# A helical minibinder against regX3

Target, sensory transduction protein regX3 from Planctomycetes bacterium Poly30: MKSQWASDALFDLTDQGSSLPRLHNPVVMRERVLMVEDDEALRTGMAEHLDARGFDVTCVADGLTALEQLLFADFDVILLDLGIPRMSGQKLLHELRREREIPRLPIVLLTGSDIQDAERAARHGVFAVHRKPAKARHIAQSLRSAVYYG

Starting binder, 80 residues: SDHLFRFERTYRRDYRRAYRRLPPERRAEFQAQMRAMYRQDVADLLAVAAAGGGGVDEALEELVEARLAQMRRFIRQALQ

In silico complex, binder last:
Amino acid sequence: MKSQWASDALFDLTDQGSSLPRLHNPVVMRERVLMVEDDEALRTGMAEHLDARGFDVTCVADGLTALEQLLFADFDVILLDLGIPRMSGQKLLHELRREREIPRLPIVLLTGSDIQDAERAARHGVFAVHRKPAKARHIAQSLRSAVYYG
Amino acid sequence: SDHLFRFERTYRRDYRRAYRRLPPERRAEFQAQMRAMYRQDVADLLAVAAAGGGGVDEALEELVEARLAQMRRFIRQALQ
């Protein structure tokens, strides 16, 4: 995406009839995303699309590596796939919501198919749930909303 | 699984406590060293878990205890 300071900010103004525009460069406001997804193709493809949309994406394939990142780095939002191996995404979500020494970040779920798993996960206070396949622009909008409103 | 989460929780608690006790100028190197140790420990724990079989829970518990002991020795050295 080509980014122009004024053009990008002005295009966003069409949704904000009564409020002041956000006057910041997406690169300056790069939201830090921790993406937890074991599918390499999805991980790489989504990270590329999110990077192009102004996100700073760190990708991990399992829950313990996700916890490592949260211990040693800072993030604004988590994009979590419930179907990760070796450690269920449900168990990771539980740890993220129950462990007091982990910052309580907004979580956007990206899930394969099991509606009951998604409903159970939503009870842990996630910002949004997206079912695969999902368009990168919809995930980006959800992540940005999660950072702003979550 | 539960062994790995217990490892992570204990490691996190001890790391953060030590980090706060260090003078700011020593924190970056300490963080880098603790992170490298954590990554190796998790890789080793996951390898034992993947091997599976009878006695895997006991093997994991023994490894967790050994690695937490090593981590604590490192922390004591760093705080001297």
């Amino acid at each position: 995406m080509k980014s122009q300071w004024a053009s990008d900010a002005l295009f966003d103004l069409t949704d904000q009839g009564s409020s002041l525009p956000r006057l910041h460069n997406p690169v300056v406001m790069r939201e830090r995303v921790l993406m937890v997804e074991d599918d390499e193709a999805l991980r790489t493809g989504m990270a590329e699309h999110l990077d192009a949309r102004g996100f700073d994406v760190t990708c991990v394939a399992d829950g313990l590596t996700a916890l490592e990142q949260l211990l040693f780095a800072d993030f604004d939002v988590i994009l979590l796939d419930l179907g990760i191996p070796r450690m269920s995404g449900q168990k990771l979500l539980h740890e993220l919501r129950r462990e007091r020494e982990i910052p309580r970040l907004p979580i956007v779920l990206l899930t394969g198919s099991d509606i009951q798993d998604a409903e159970r996960a939503a009870r842990h206070g996630v910002f949004a749930v997206h079912r695969k396949p999902a368009k990168a622009r919809h995930i980006a909008q959800s992540l940005r909303s999660a950072v702003y409103y979550g | 699984s539960d062994h790995l989460f217990r490892f992570e929780r204990t490691y996190r608690r001890d790391y953060r406590r030590a980090y706060r006790r260090l003078p700011p100028e020593r924190r970056a190197e300490f963080q880098a060293q603790m992170r490298a140790m954590y990554r190796q420990d998790v890789a080793d724990l996951l390898a034992v878990a993947a091997a599976g079989g009878g006695g895997v829970d006991e093997a994991l518990e023994e490894l967790v205890e050994a690695r937490l002991a090593q981590m604590r020795r490192f922390i004591r050295q760093a705080l001297q």

The site on the target is mostly helical. One stretch presents the hydrophobic side chains L64, L67, L71 and F72 alongside the acidic E68. Nearby lie M87 and a charged region that includes K91, E95 and E101.

The starting binder covers this surface with its first two helices. Helix 1 spans the leucines and the charged region, while helix 2 lies against target L64, E68 and F72. All structures and binding outcomes here are computed, and none is measured. Each variant is built on the baseline, meaning the best design so far, and is compared with it.

## The aromatic and arginine contacts of helices 1 and 2

Predicted binding by the F5E/Y15I variant falls far behind that of the baseline. Both changes are in helix 1, where binder F5 rests against target L67, M87, K91, L92 and E95, and binder Y15 covers target L71 and F72. The variant cannot be placed reliably on the target, so its contacts are unknown. A carboxylate probably suits the largely hydrophobic surroundings of position 5 poorly, and isoleucine offers less surface than tyrosine, but the two effects cannot be separated.

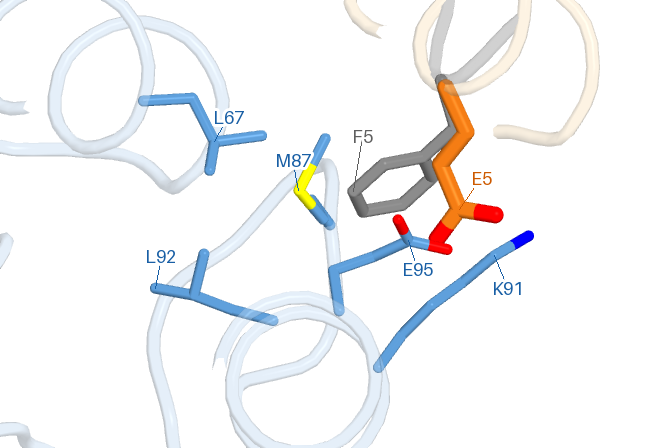
F5E overlaid on the baseline pose, with the old side chain in gray, the new one in orange, and target L67, M87, K91, L92 and E95 in blue. These views use one predicted model apiece and draw its polar contacts as dashes; the text goes by what most predictions agree on, which may be fewer bonds.

S1D/R35M versus the baseline: predicted to bind worse. Binder position 1 only grazes target K91, as either serine or aspartate. In helix 2, binder R35 forms a salt bridge with target E68 and leans on F72, and methionine keeps only the F72 contact. Binder R12 also loses its hydrogen bond to the target L67 backbone, and binder R16 its salt bridge with target E101. New hydrogen bonds from binder R16 and Q31 to the target backbone apparently do not make up the difference.

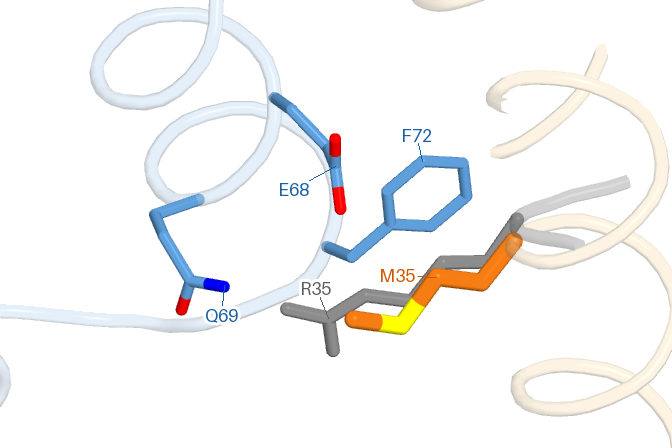
Binder R35M beside target E68, Q69 and F72.

Consider Q31L/R35F. Relative to the baseline, its predicted affinity is sharply lowered. Both original helix 2 residues touch target F72, and binder R35 also pairs with target E68. No dependable pose emerges for the variant, so contacts cannot explain the size of the drop. Adding hydrophobic side chains near target F72 is evidently not enough in itself.

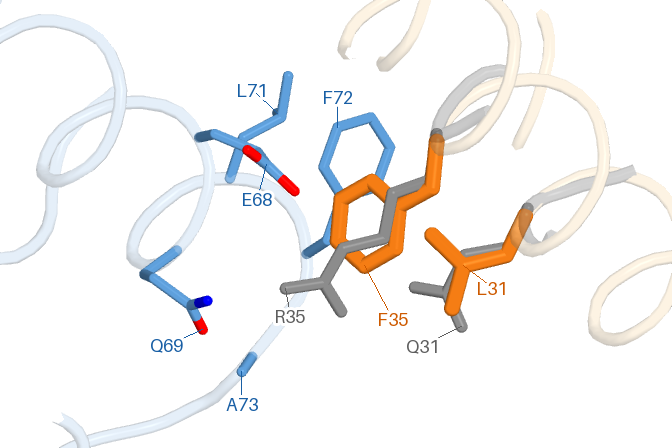
Binder Q31L/R35F overlaid on the baseline pose, with target E68, Q69, L71, F72 and A73.

Modelled binding by the R16L/R39Y variant trails the baseline by a wide margin. Binder R16 in helix 1 lies on target L71 and pairs with E101, while binder R39 in helix 2 pairs with target E68. The variant's placement is again uncertain. Neither replacement can form a salt bridge, so removing positive charge from both helices is a plausible cause on this acidic surface.

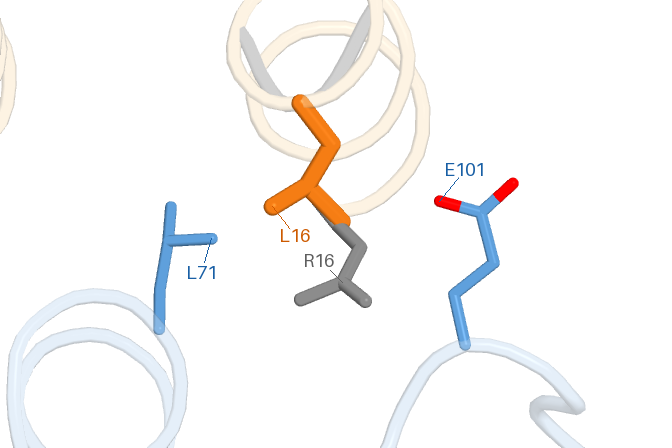
Binder R16L overlaid on the baseline pose, with target L71 and E101.

## Around target L67 and E68

E8D versus the baseline: predicted to bind better. The helix 1 side chain loses a methylene but stays in contact with target L67. Its carboxylate now sits near the like charge of target E95, and binder R39 stops packing against target E68. These contacts do not explain the gain. E8D is carried forward.

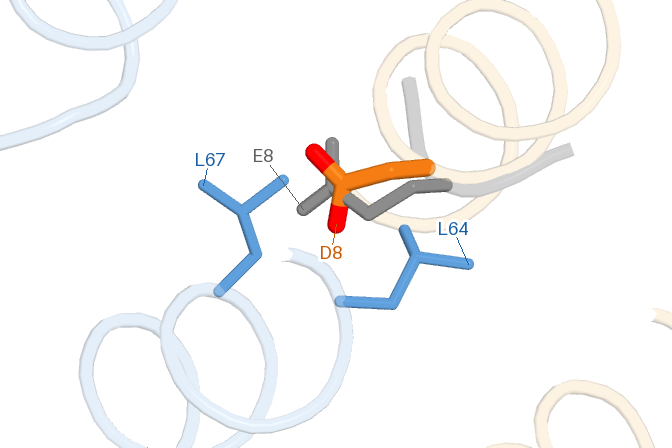
Binder E8D beside target L64 and L67.

Take S1M/F5Y, for which the expected affinity is lower than the baseline's. Binder M1 merely brushes target R86 and M87. Binder Y5 keeps the ring's contacts with target L67, K91 and E95 but exchanges L92 for M87, and binder R9 no longer packs against target E95. The added hydroxyl may shift the ring within its hydrophobic niche, although the change at position 1 could also contribute.

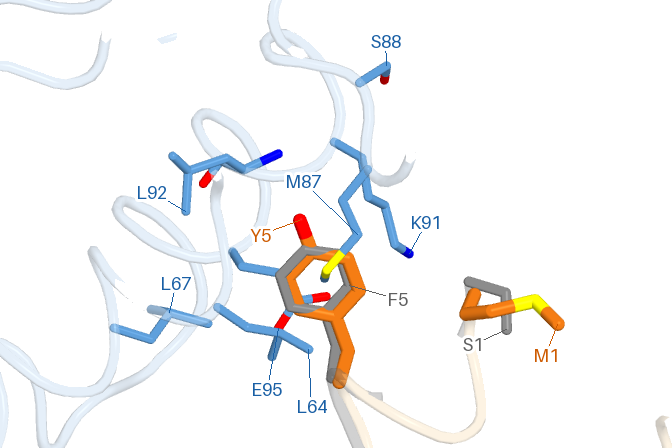
Binder S1M/F5Y with target L64, L67, M87, K91, L92 and E95.

Computed binding by the R12K variant is far weaker than that of the baseline. From helix 1, binder R12 donates a hydrogen bond to the target L67 backbone and lies against L71, E101 and I102. Lysine keeps target L71 and I102 and gains a salt bridge with E99, but loses the L67 and E101 contacts. The charge is the same, so the difference probably lies in how each side chain fits among its present neighbours, which include the short binder D8.

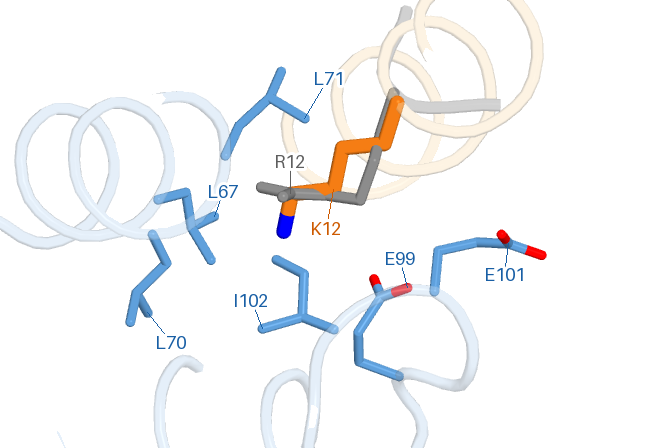
Binder R12K among target L67, L70, L71, E99, E101 and I102.

R35M alone versus the baseline: predicted to bind worse. Binder R35 here has a salt bridge with target E68, a hydrogen bond to Q69 and contact with F72. Methionine retains only F72, while binder R39 regains its packing against target E68. This variant isolates the cost of R35M, and suggests that in this baseline the flexible methionine offers too little in return for the polar contacts it removes.

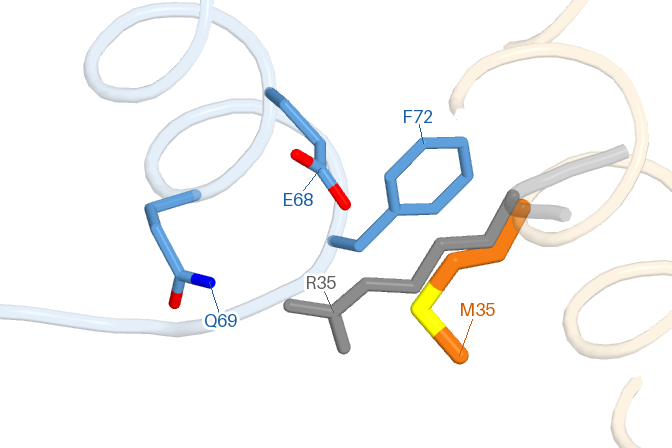
The single binder change R35M, with target E68, Q69 and F72.

## The leucine patch and its neighbouring loops

Consider D8Y/A59R. Predicted affinity rises above that of the baseline. Binder D8 touches target L67 and sits close to the acidic E95, whereas tyrosine removes that charge and spreads across target L67, L71 and I102. Binder position 59, in helix 3, has no lasting target contact before or after, so Y8 is the likelier source of the gain, though it is not tested alone.

The neighbours also rearrange. Binder R12 gives up its hydrogen bond to target L67, binder R13 reaches target E101, and binder R16 gains hydrogen bonds to the backbone of target L70 and L71. Both changes enter the baseline.

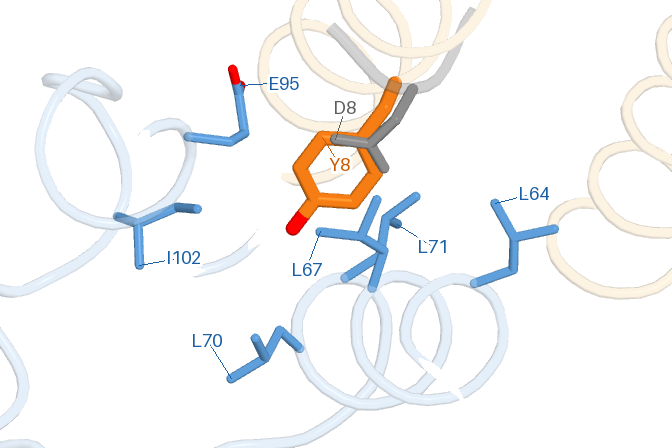
Binder D8Y with target L64, L67, L70, L71, E95 and I102.

Predicted binding by the R16N/Q31M variant trails that of the new baseline. Binder R16 now hydrogen-bonds to the backbone of target L70, L71 and A73 and pairs with D74, an arrangement that suits a long cationic side chain at the end of a helix. The shorter asparagine holds no stable contact. Binder M31 touches target F72 but cannot make the backbone hydrogen bond that Q31 does. Either loss could account for the result.

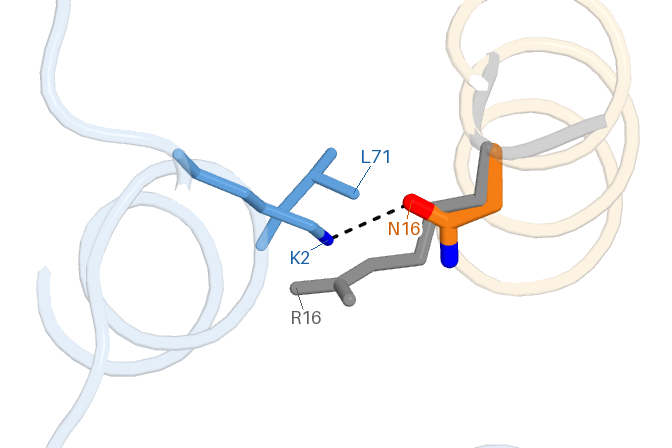
Binder R16N, with the earlier binder overlaid on the new pose and target K2 and L71 drawn.

L4Y/Y11F versus the baseline: modelled as worse. In helix 1, binder Y4 keeps target L64 and adds M87, and binder F11 settles onto target L71, which Y11 only skims. Elsewhere, the hydrogen bonds from binder S1 to target K91 and from binder R16 to target L70 disappear, while other polar contacts form. The extra packing brings no net benefit, and the contacts point to no clear cause.

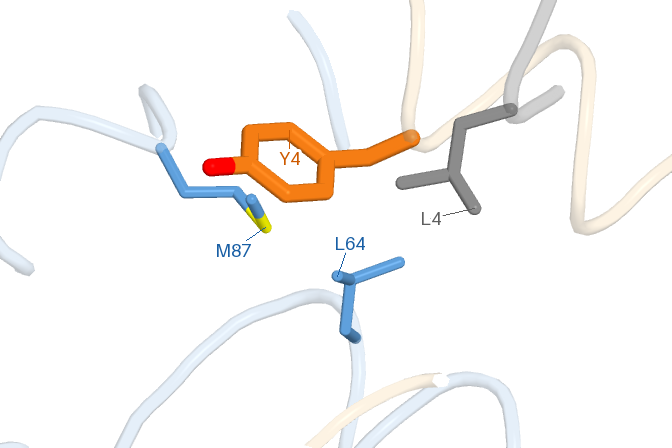
Binder L4Y beside target L64 and M87.

## Target F72 and the acidic rim

With M34Q/R39E, expected affinity drops far below the baseline. Binder position 34 has only a glancing contact with target F72 in either form. At binder position 39, a salt bridge with target E68 becomes a close approach of two negative charges. Binder Y8 also loses target L71, and binder R16 loses its hydrogen bonds to target L70 and L71. Repulsion that unsettles the wider interface is a reasonable inference, though M34Q may share the blame.

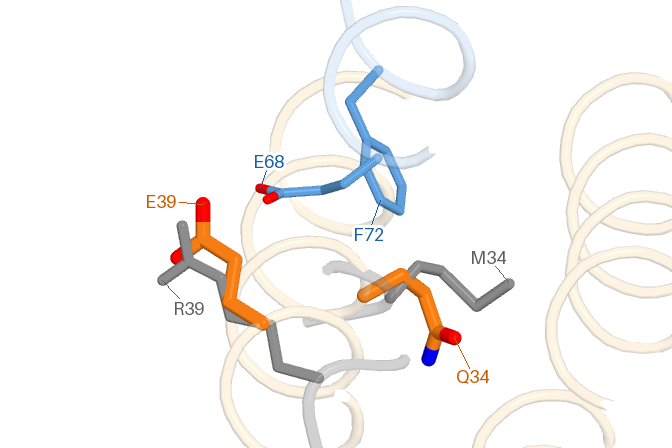
Binder M34Q/R39E with target E68 and F72.

Computed binding by the Y8A/Q31E variant lags far behind the baseline. Alanine hardly reaches target L67, leaving the surface that binder Y8 covers on target L67, L71 and I102 without its ring. Binder E31 still touches target F72 but lacks an amide to donate the backbone hydrogen bond. Both losses may matter, and a new salt bridge from binder D2 to target K91 does not rescue the variant.

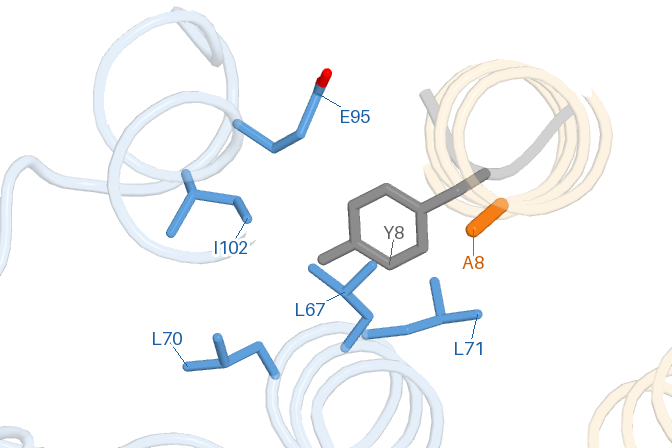
Binder Y8A with target L67, L70, L71, E95 and I102.

R13K/R16Q versus the baseline: predicted to bind worse. Binder K13 loses the contact that R13 makes with target E101. Binder Q16 gives up the backbone hydrogen bonds and the salt bridge with target D74, and only grazes E101 and I102. Leucine, asparagine and glutamine at binder position 16 all appear in poorer variants, which supports arginine there, although each comes with a second change.

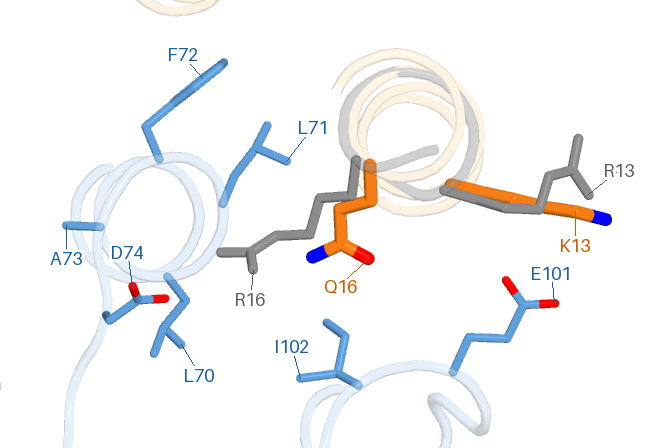
Binder R13K/R16Q with target L70 through D74, E101 and I102.

Consider R12K/R35L. Relative to the baseline, predicted affinity is raised. Binder R12 lies on target L71 and I102 and hydrogen-bonds to the E101 backbone. Lysine keeps target L71, bonds to the L70 backbone and forms salt bridges with E99 and E101. Binder L35 trades the salt bridge with target E68 for packing against it, and keeps F72. In addition, binder Y8 gains a hydrogen bond to target E99, and binder M34 closes onto target F72.

R12K alone is strongly unfavorable in the earlier baseline, so context matters. The neighbouring binder Y8 may now help seat the lysine, or L35 may supply the gain. Both changes are carried forward.

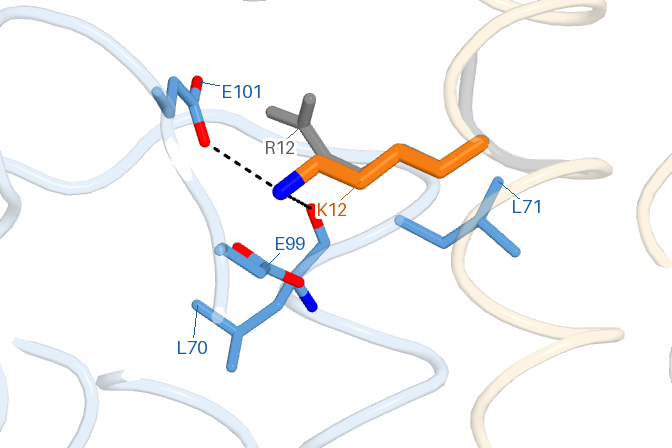
Binder R12K, with the earlier binder overlaid on the new pose, beside target L70, L71, E99 and E101.

Predicted binding by the A28L/L35V variant resembles that of the baseline. Binder position 28, in helix 2, makes no persistent target contact with either side chain. Binder V35 keeps target F72 but no longer reaches E68, which suggests that packing against E68 from this position adds little. The baseline stays as it is.

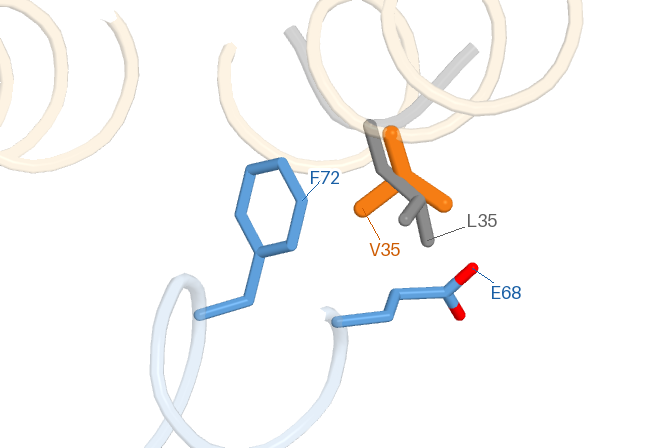
Binder L35V beside target E68 and F72.

## The whole interface

The best design is the R12K/R35L variant, which differs from the start by E8Y/R12K/R35L/A59R. It is predicted to bind far better than the starting binder, and its interface is modelled with confidence.

Final binder: SDHLFRFYRTYKRDYRRAYRRLPPERRAEFQAQMLAMYRQDVADLLAVAAAGGGGVDERLEELVEARLAQMRRFIRQALQ

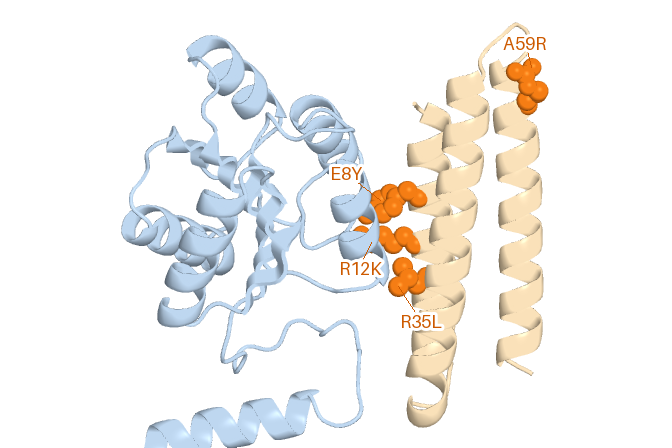
The final complex, with the target in pale blue, the binder in pale orange and the side chains that differ from the start as orange spheres.

The predictions favor an aromatic core over the target's hydrophobic patch. Binder F5 sits by target L67 and M87, binder Y8 spans target L67 and L71 and hydrogen-bonds to E99, and binder Y15 and Y38 cover target L71 and F72. At binder position 35, leucine or valine serves against target F72 in the final setting.

Around that core, they favor positive charges facing the target's acids: binder R9 with target E95, K12 with target E99 and E101, R16 with target D74, and R39 with target E68. They also favor hydrogen-bond donors, here binder K12, R16 and Q31, for the target backbone from L70 to A73. Lysine at binder position 12 is supported only in a design that also has Y8 and L35.

The changes to avoid, mostly inferred from paired changes, are acids at binder positions 5, 31 or 39, loss of the ring at 8, and shorter neutral side chains at 16. Methionine at 35 is disfavored in the early baselines, and extra hydrophobic contact does not reliably improve predicted binding, especially where it replaces a polar contact.